The target is a Mycoplasmopsis protein annotated as the lichenan-specific IIa component of a phosphotransferase system (PTS). Its site combines a pocket lined by helices with neighbouring loops and strands, and the binder is an 88-residue minibinder.

Target sequence: MDYQESFKEKQFITKGHTNISYLLNGIFVQEKVYTGFNHKIDYKILANFDFVPKLLSDNKEKIEWEFIKGTEPELTDENIVKIAKILHTIHNSKLNFPPSNHAARVKHYRKVLKEKNVNIKALNDFYRNINKTLSNMNKNVPCHNDLWTFNLVLQDQTEKMFICDWEYATMGDSNFELAYFIESANLSKEQEKLFLNSYGEYDELFLLRHKMLVNYLVILWAYAQETVPFSTKVYEERLYKYDKELSQLRGF

Starting binder sequence: MADDEINDEVINELLDELDDVLNDPDSDISALERMQIEILREALEEAKEEGMSARSLARTIRSRFRYIRGGPIGRVLKRLNPFGFQDQ

The target's pocket is largely aromatic and aliphatic, built from F176, Y180, V214, L217, V218 and W221, and it holds the binder's C-terminal loop. The target loop from T227 to S231 meets the binder's N-terminal stretch, while the binder's third helix faces the target around E72 and F150. All structures and binding effects described here are computed, and none has been measured. Each round makes replacements in the reference, meaning the best design so far, and is compared with it.

Round 1 combines E to R at position 33 with F to I at position 83, and the variant is predicted to lose much of its affinity. In the reference, binder E33, in the second helix, rests on target I13 and hydrogen bonds to the backbone of T14. Binder F83, in the C-terminal loop, lies against target Y180, E183, S184, V214, V218 and Y235. The model cannot place the variant reliably, so there are no new contacts to read. Either the charge reversal or the loss of the ring could be responsible.

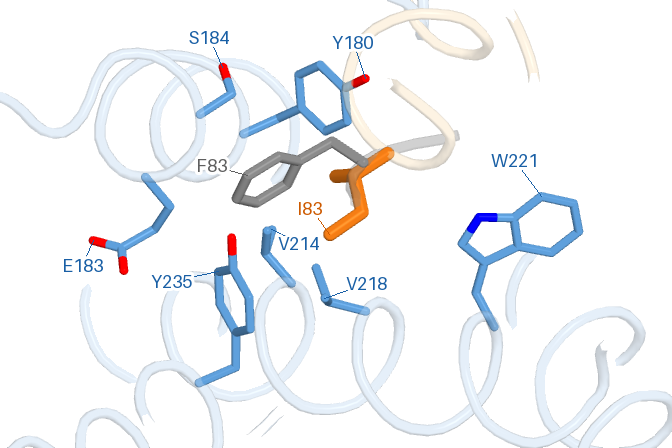
F to I at position 83, laid onto the earlier design's pose near target Y180, V214, V218 and Y235, with the old side chain gray, the new one orange and target residues blue. Each close-up shows one of several predicted models, with close polar atoms joined by dashes; the discussion ignores those that don't recur across predictions.

Round 2 pairs P to E at position 72 with F to I at position 83, a large setback for predicted binding. Binder P72, in the fourth helix, has no lasting target contact, and again the variant finds no dependable pose. Isoleucine at 83 is common to both rounds, which suggests that a shorter, branched side chain cannot fill the space of a flat ring, although neither round isolates it.

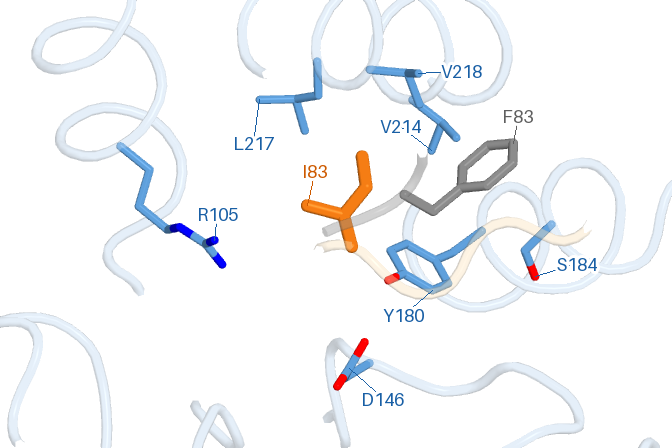
F to I at position 83, with target Y180, S184, V214 and V218.

Round 3 sets D to S at position 4 against the reference, and its modelled binding is far inferior. Binder D4, in the N-terminal loop, lies against target F230 and Y235 and hydrogen bonds to Y235. With serine, the complex becomes uncertain. Serine is shorter and uncharged, so it probably cannot replace the carboxylate as a partner for the tyrosine.

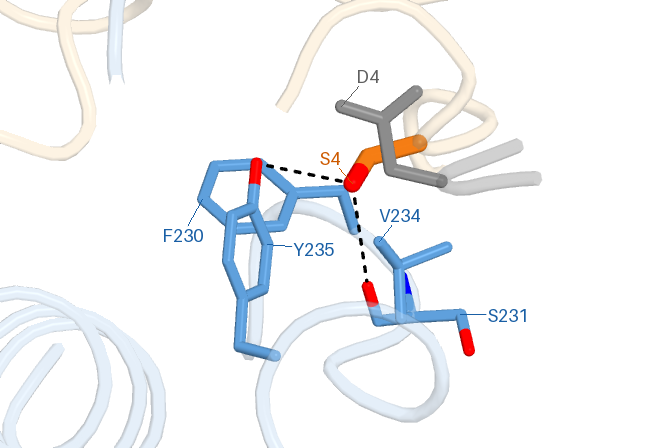
D to S at position 4, beside target F230, S231, V234 and Y235.

In round 4, grafting N to L at position 81 onto the reference greatly loosens its predicted grip. Binder N81 leads into the C-terminal loop, touching target W148 while its backbone hydrogen bonds to W221. Leucine might seem a natural neighbour for tryptophan, yet no convincing pose results. Asparagine readily supports tight turns, so it may be shaping the loop for the pocket.

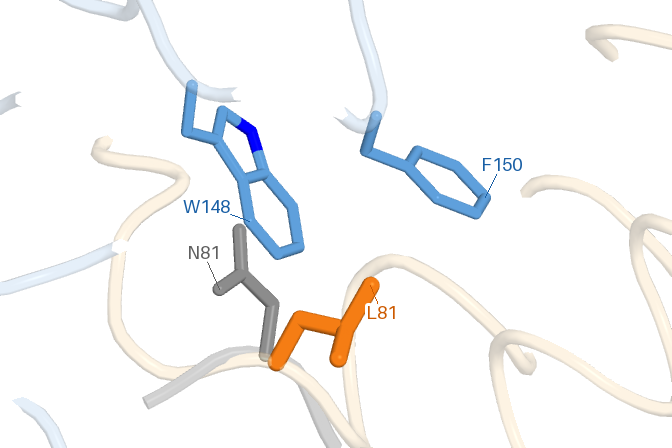
N to L at position 81, near target W148 and F150.

Round 5 brings E to H at position 13, A to M at position 58 and Q to W at position 86, and the computed grip is looser than before. In the binder's third helix, M58 reaches target W148 and F150, where alanine only grazed F150. Binder W86 spreads over target H102, N145, Y168 and F176, where glutamine lay against D146 and Y168. However, position 13 in the first helix loses its hydrogen bond to target T227, and binder R66 and R79 lose theirs to target L152 and Q225. The added packing may not repay those losses, but the three replacements cannot be separated.

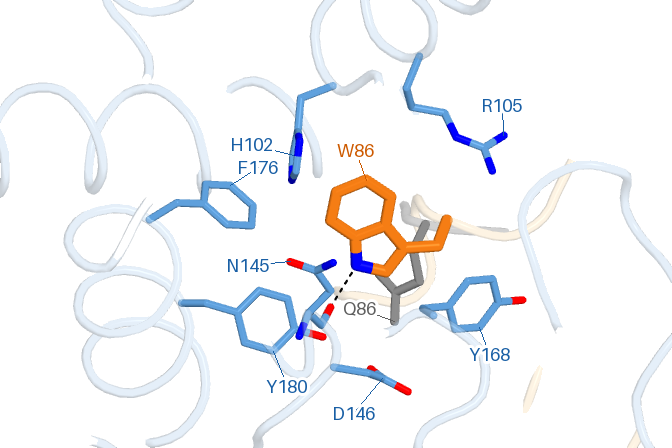
Q to W at position 86, among target H102, R105, N145, Y168 and F176.

Round 6 makes L to F at position 77, which, per the model, probably enhances recognition of the target by a wide margin. Binder L77, in the fourth helix, has no regular target contact, and phenylalanine only brushes target W148. Elsewhere, binder R55 gains a hydrogen bond to target Y235 and binder Q86 leaves target D146. These contacts do not explain so large an effect, though the ring may steady the helix ahead of the C-terminal loop. This variant becomes the reference.

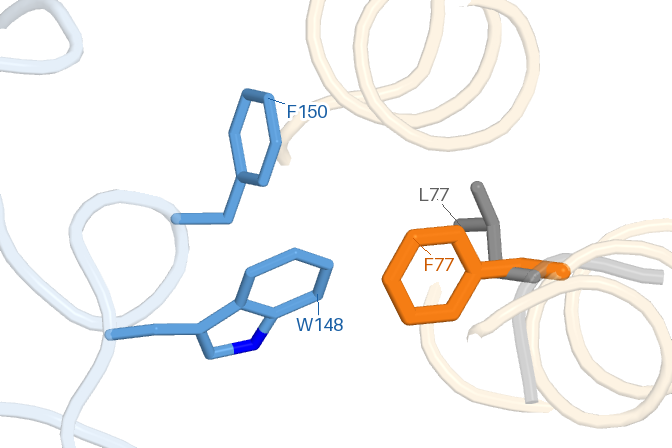
L to F at position 77, near target W148 and F150.

Round 7 joins Q to F at position 86 with Q to S at position 88, and the variant is expected to keep its affinity. Binder F86 adds packing against target H102, R105 and F176 but gives up glutamine's hydrogen bond to the backbone of target N145. The binder's terminal residue, 88, makes only glancing contact in either form. Packing and polar bonding may roughly offset each other, and the reference stays as it is.

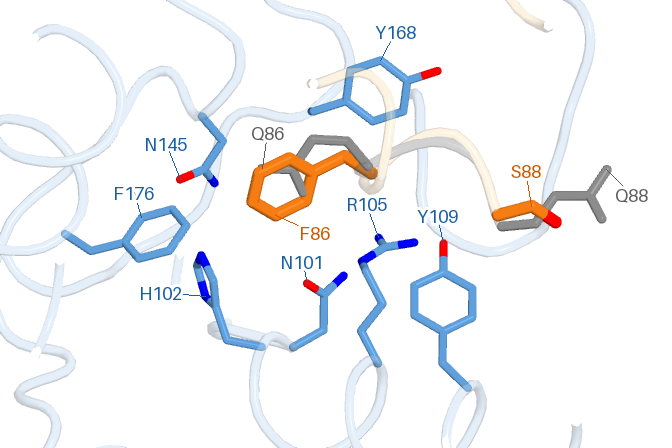
Q to F at position 86 and Q to S at position 88, with target H102, R105, Y109, N145 and Y168.

Round 8 introduces M to A at position 35, Y to V at position 67 and F to R at position 85, together a severe setback for modelled binding. Binder M35, in the second helix, touches target F7, and the binder's loop residue Y67 lies on target F28 and F67. Binder F85 sits among target F176, Y180, V214, L217, V218 and W221. The variant has no trustworthy pose. Burying a charge in that greasy pocket should be costly, but the other two replacements also remove packing and may share the blame.

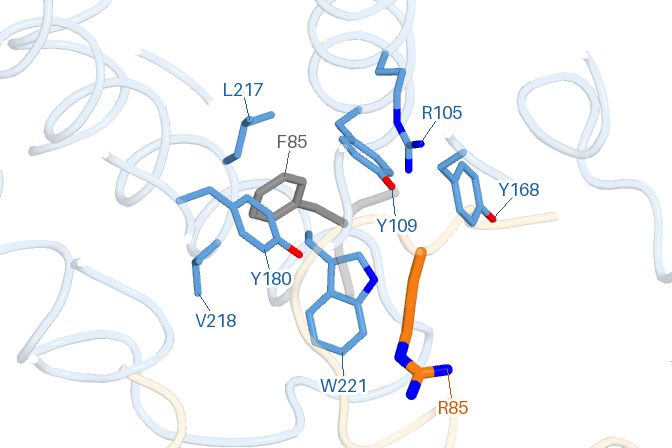
F to R at position 85, among target Y180, L217, V218 and W221.

Round 9 tests M to E at position 35 with S to R at position 63, and predicted binding is superior to the reference. Position 35 gives up its contact with target F7. In the binder's third helix, S63 has no steady partner, whereas R63 forms salt bridges with target E72 and E74. Binder G71 and P72 also settle against target T18. A long, positive side chain facing an acidic patch is the plausible source of the gain, though it is not tested alone. Both replacements are carried forward.

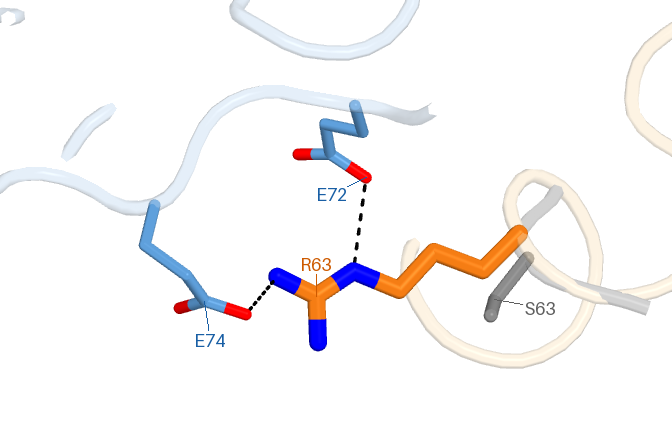
S to R at position 63, facing target E72 and E74.

In round 10, grafting on F to Y at position 83 and Q to N at position 86 leaves the computed grip about unchanged. Binder Y83 keeps most of phenylalanine's packing, exchanges target Y235 for W148, and adds hydrogen bonds to target R238 and the backbone of E183. The shorter binder N86 still bonds to the backbone of target N145 but loses glutamine's side-chain bond to R105. Binder R62 also loses its salt bridge with target D165. Gains and losses may cancel, and neither replacement is kept.

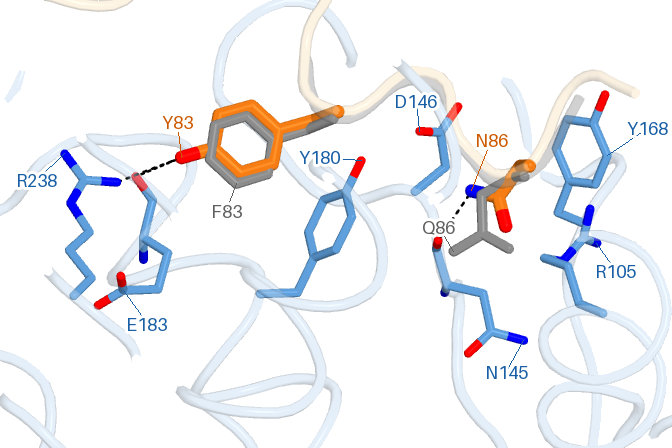
F to Y at position 83 and Q to N at position 86, with target R105, N145, Y180, E183 and R238.

Round 11 makes R to Y at position 62, and the predicted grip is far looser than before. Binder R62, in the third helix, lies on target F150, hydrogen bonds to N151 and pairs with D165. Tyrosine stays on F150 and bonds to its backbone but loses the other two partners, while binder R63 parts from target E74. The D165 salt bridge also vanishes in round 10 with no net cost, so arginine probably matters for its combination of reach, charge and hydrogen bonding.

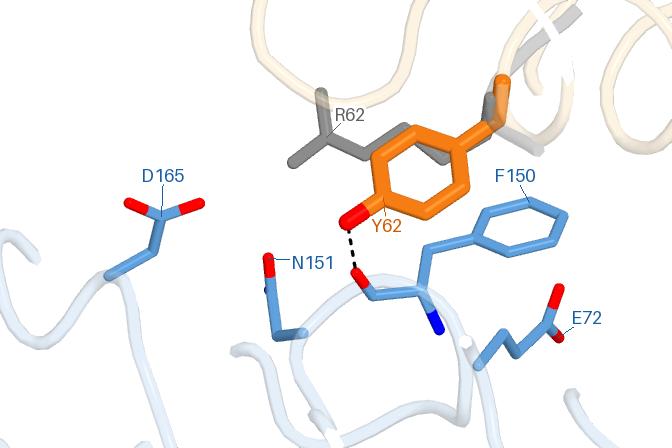
R to Y at position 62, near target E72, F150, N151 and D165.

Round 12 combines V to F at position 10 with Q to N at position 86, which the model says probably impairs recognition severely. Binder F10, in the first helix, touches target T227 and P229 just as valine does, and N86 again lacks the side-chain bond to target R105. The pose shifts, however: binder E5 loses its backbone bond to target S231, and binder A54 leaves target F230. Since N86 is tolerated in round 10, the likelier cause is a bulky ring prying the binder away from this target loop.

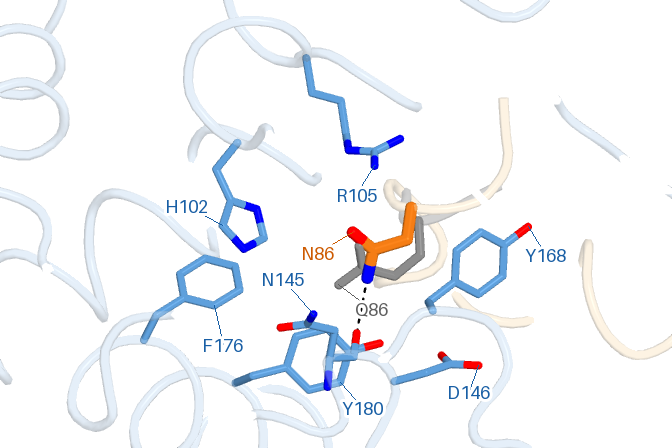
Q to N at position 86, with target R105, N145, D146 and Y168.

Round 13 makes D to S at position 3, I to V at position 6 and F to Y at position 83, and the variant gains predicted affinity. Before and after, binder position 3 only skims target S231 and V234, and position 6 only skims P229 and F230. Binder Y83 again bonds to target R238 and the backbone of E183, suggesting that its hydroxyl suits the pocket's polar rim. Binder D28 and E33 also gain hydrogen bonds to target H17. Tyrosine brings no net gain in round 10, so it cannot take sole credit. All three replacements enter the reference.

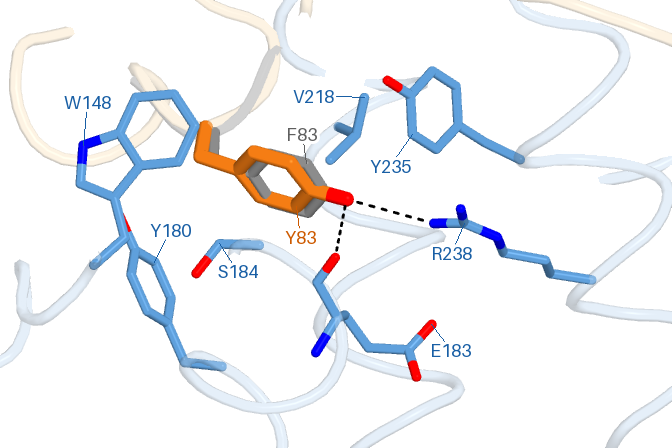
F to Y at position 83, among target W148, Y180, E183 and R238.

Round 14 introduces V to N at position 10 and N to I at position 81, a major setback for computed binding. No reliable pose remains. The first replacement puts a polar group where binder V10 rests on target T227 and P229. The second puts a branched hydrocarbon where binder N81 meets target W148 and W221. That echoes the leucine of round 4, though either change could contribute here.

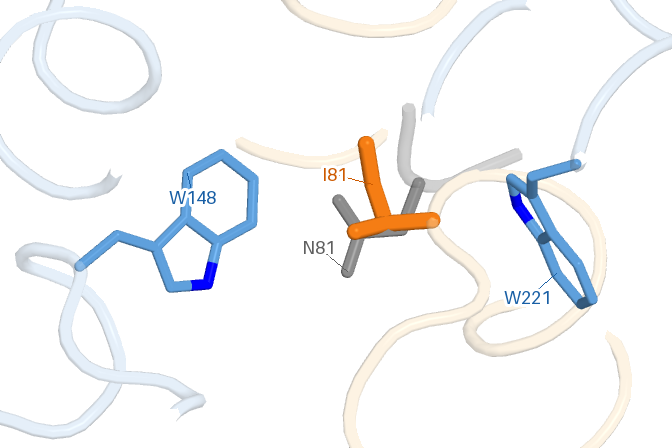
N to I at position 81, laid onto the earlier design's pose beside target W148 and W221.

Round 15 tests Q to N at position 86 alone, and its modelled binding is indistinguishable from the reference. Binder N86 loses the hydrogen bonds to target R105 but lies against R105 and Y168 and still bonds to the backbone of N145. The R105 bonds therefore appear dispensable, which strengthens the suspicion against position 10 in round 12. Glutamine stays.

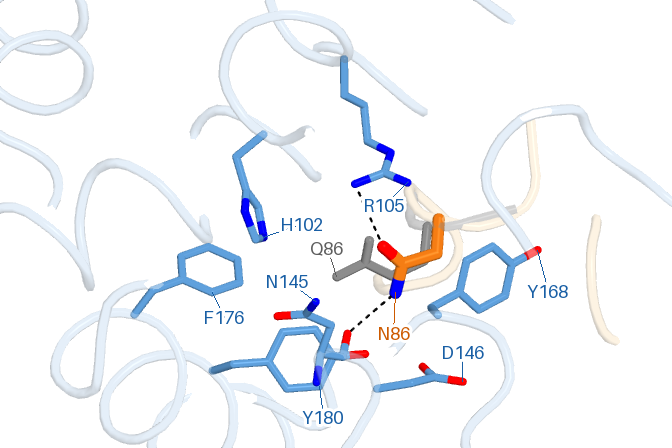
Q to N at position 86, among target H102, R105, N145 and Y168.

In round 16, grafting on D to H at position 87 leaves the predicted grip much as it was. Binder D87, near the end of the chain, hydrogen bonds to target Y168 but sits close to the like-charged E167. Histidine removes that pairing, stays against Y168 and bonds to target D146 instead. Relieving an apparent repulsion brings no clear benefit, perhaps because water screens it, and aspartate is retained.

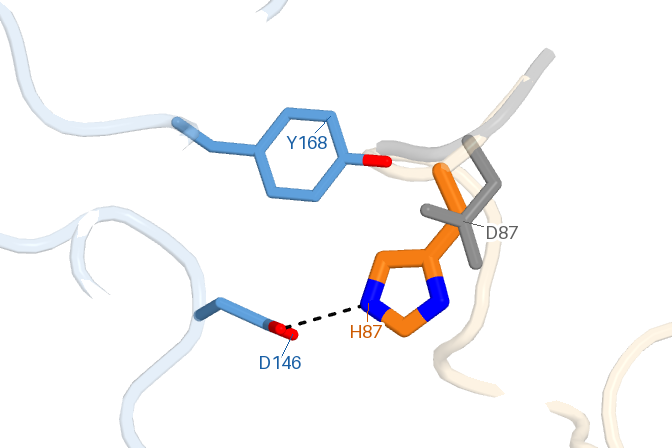
D to H at position 87, beside target D146 and Y168.

Round 17 pairs V to W at position 6 with R to Q at position 55, and the computed grip is much looser than before. Binder W6 presses on target P229 and F230, which valine hardly reaches. Binder R55, in the third helix, bonds to the backbone of target S184 and A185, whereas glutamine merely grazes N186. The pose shifts and binder D4 leaves target F230. Crowding at position 6, the lost arginine bonds, or both could be at fault.

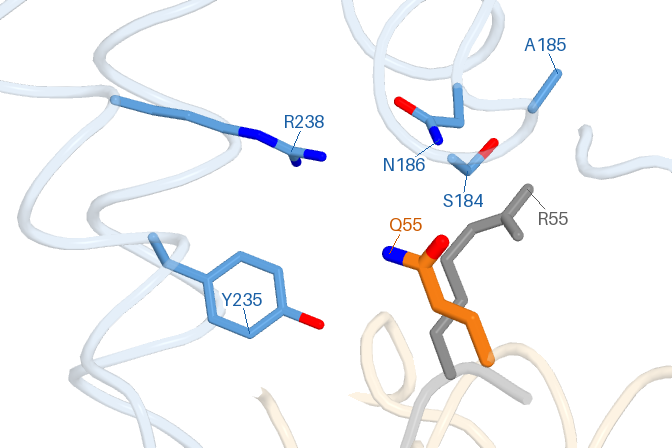
R to Q at position 55, near target S184, A185 and N186.

Round 18 makes V to P at position 10 and R to T at position 66, which, per the model, probably impairs recognition greatly. The variant cannot be placed with any certainty. Proline may distort the binder's first helix where V10 meets target T227 and P229. Threonine is probably too short to stand in for the binder's loop residue R66, which lies on target T71 and bonds to the backbone of L152. The two effects cannot be told apart.

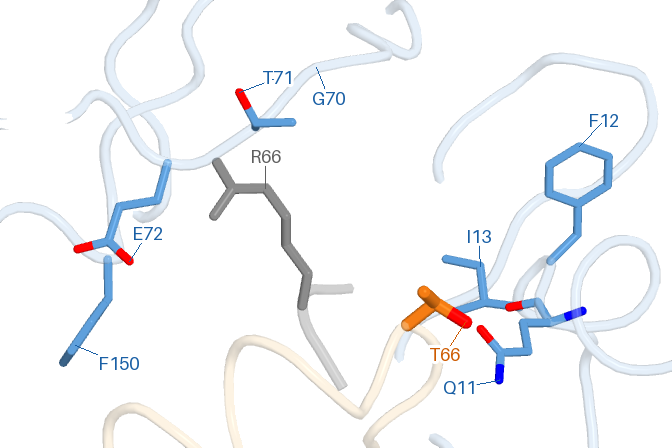
R to T at position 66, laid onto the earlier design's pose near target G70, T71 and E72.

The best design is the reference from round 13, with a confidently modelled interface and far better predicted binding than the start. It carries D to S at position 3, I to V at position 6, M to E at position 35, S to R at position 63, L to F at position 77 and F to Y at position 83.

Final binder sequence: MASDEVNDEVINELLDELDDVLNDPDSDISALEREQIEILREALEEAKEEGMSARSLARTIRRRFRYIRGGPIGRVFKRLNPYGFQDQ

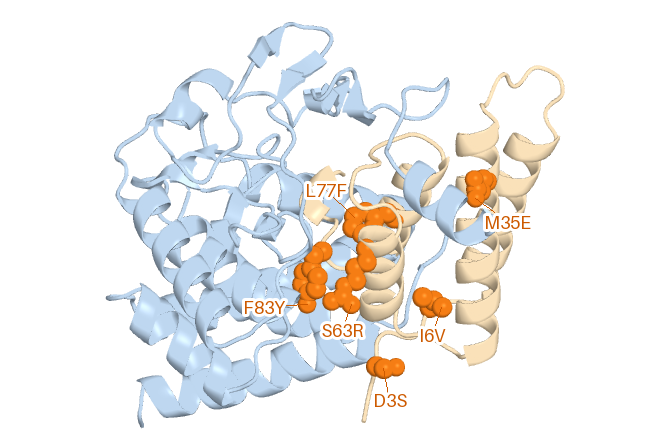
The whole final complex, with the target pale blue, the binder pale orange and the side chains that differ from the start as orange spheres.

For this target, the predictions favor a binder that fills the pocket with aromatic rings, phenylalanine at 85 and tyrosine or phenylalanine at 83, preceded by asparagine at 81. Phenylalanine at binder position 77, which packs on target F150 in the final model, gives the clearest single gain. Along the target's surface from T227 to Y235, they favor aspartate at binder position 4 and compact hydrophobic residues at 6 and 10. Facing target D165 and E72, they favor arginine at binder positions 62 and 63. Binder R55, R66 and Y67 also look worth keeping, though they are only changed alongside other residues. Binder positions 86 to 88 tolerate variety without clear reward.

The predictions argue most directly against serine at binder position 4, tyrosine at 62 and leucine at 81. With less certainty, they also disfavor isoleucine at 81 or 83, a buried charge at 85, large rings at 6 or 10, and asparagine or proline at 10.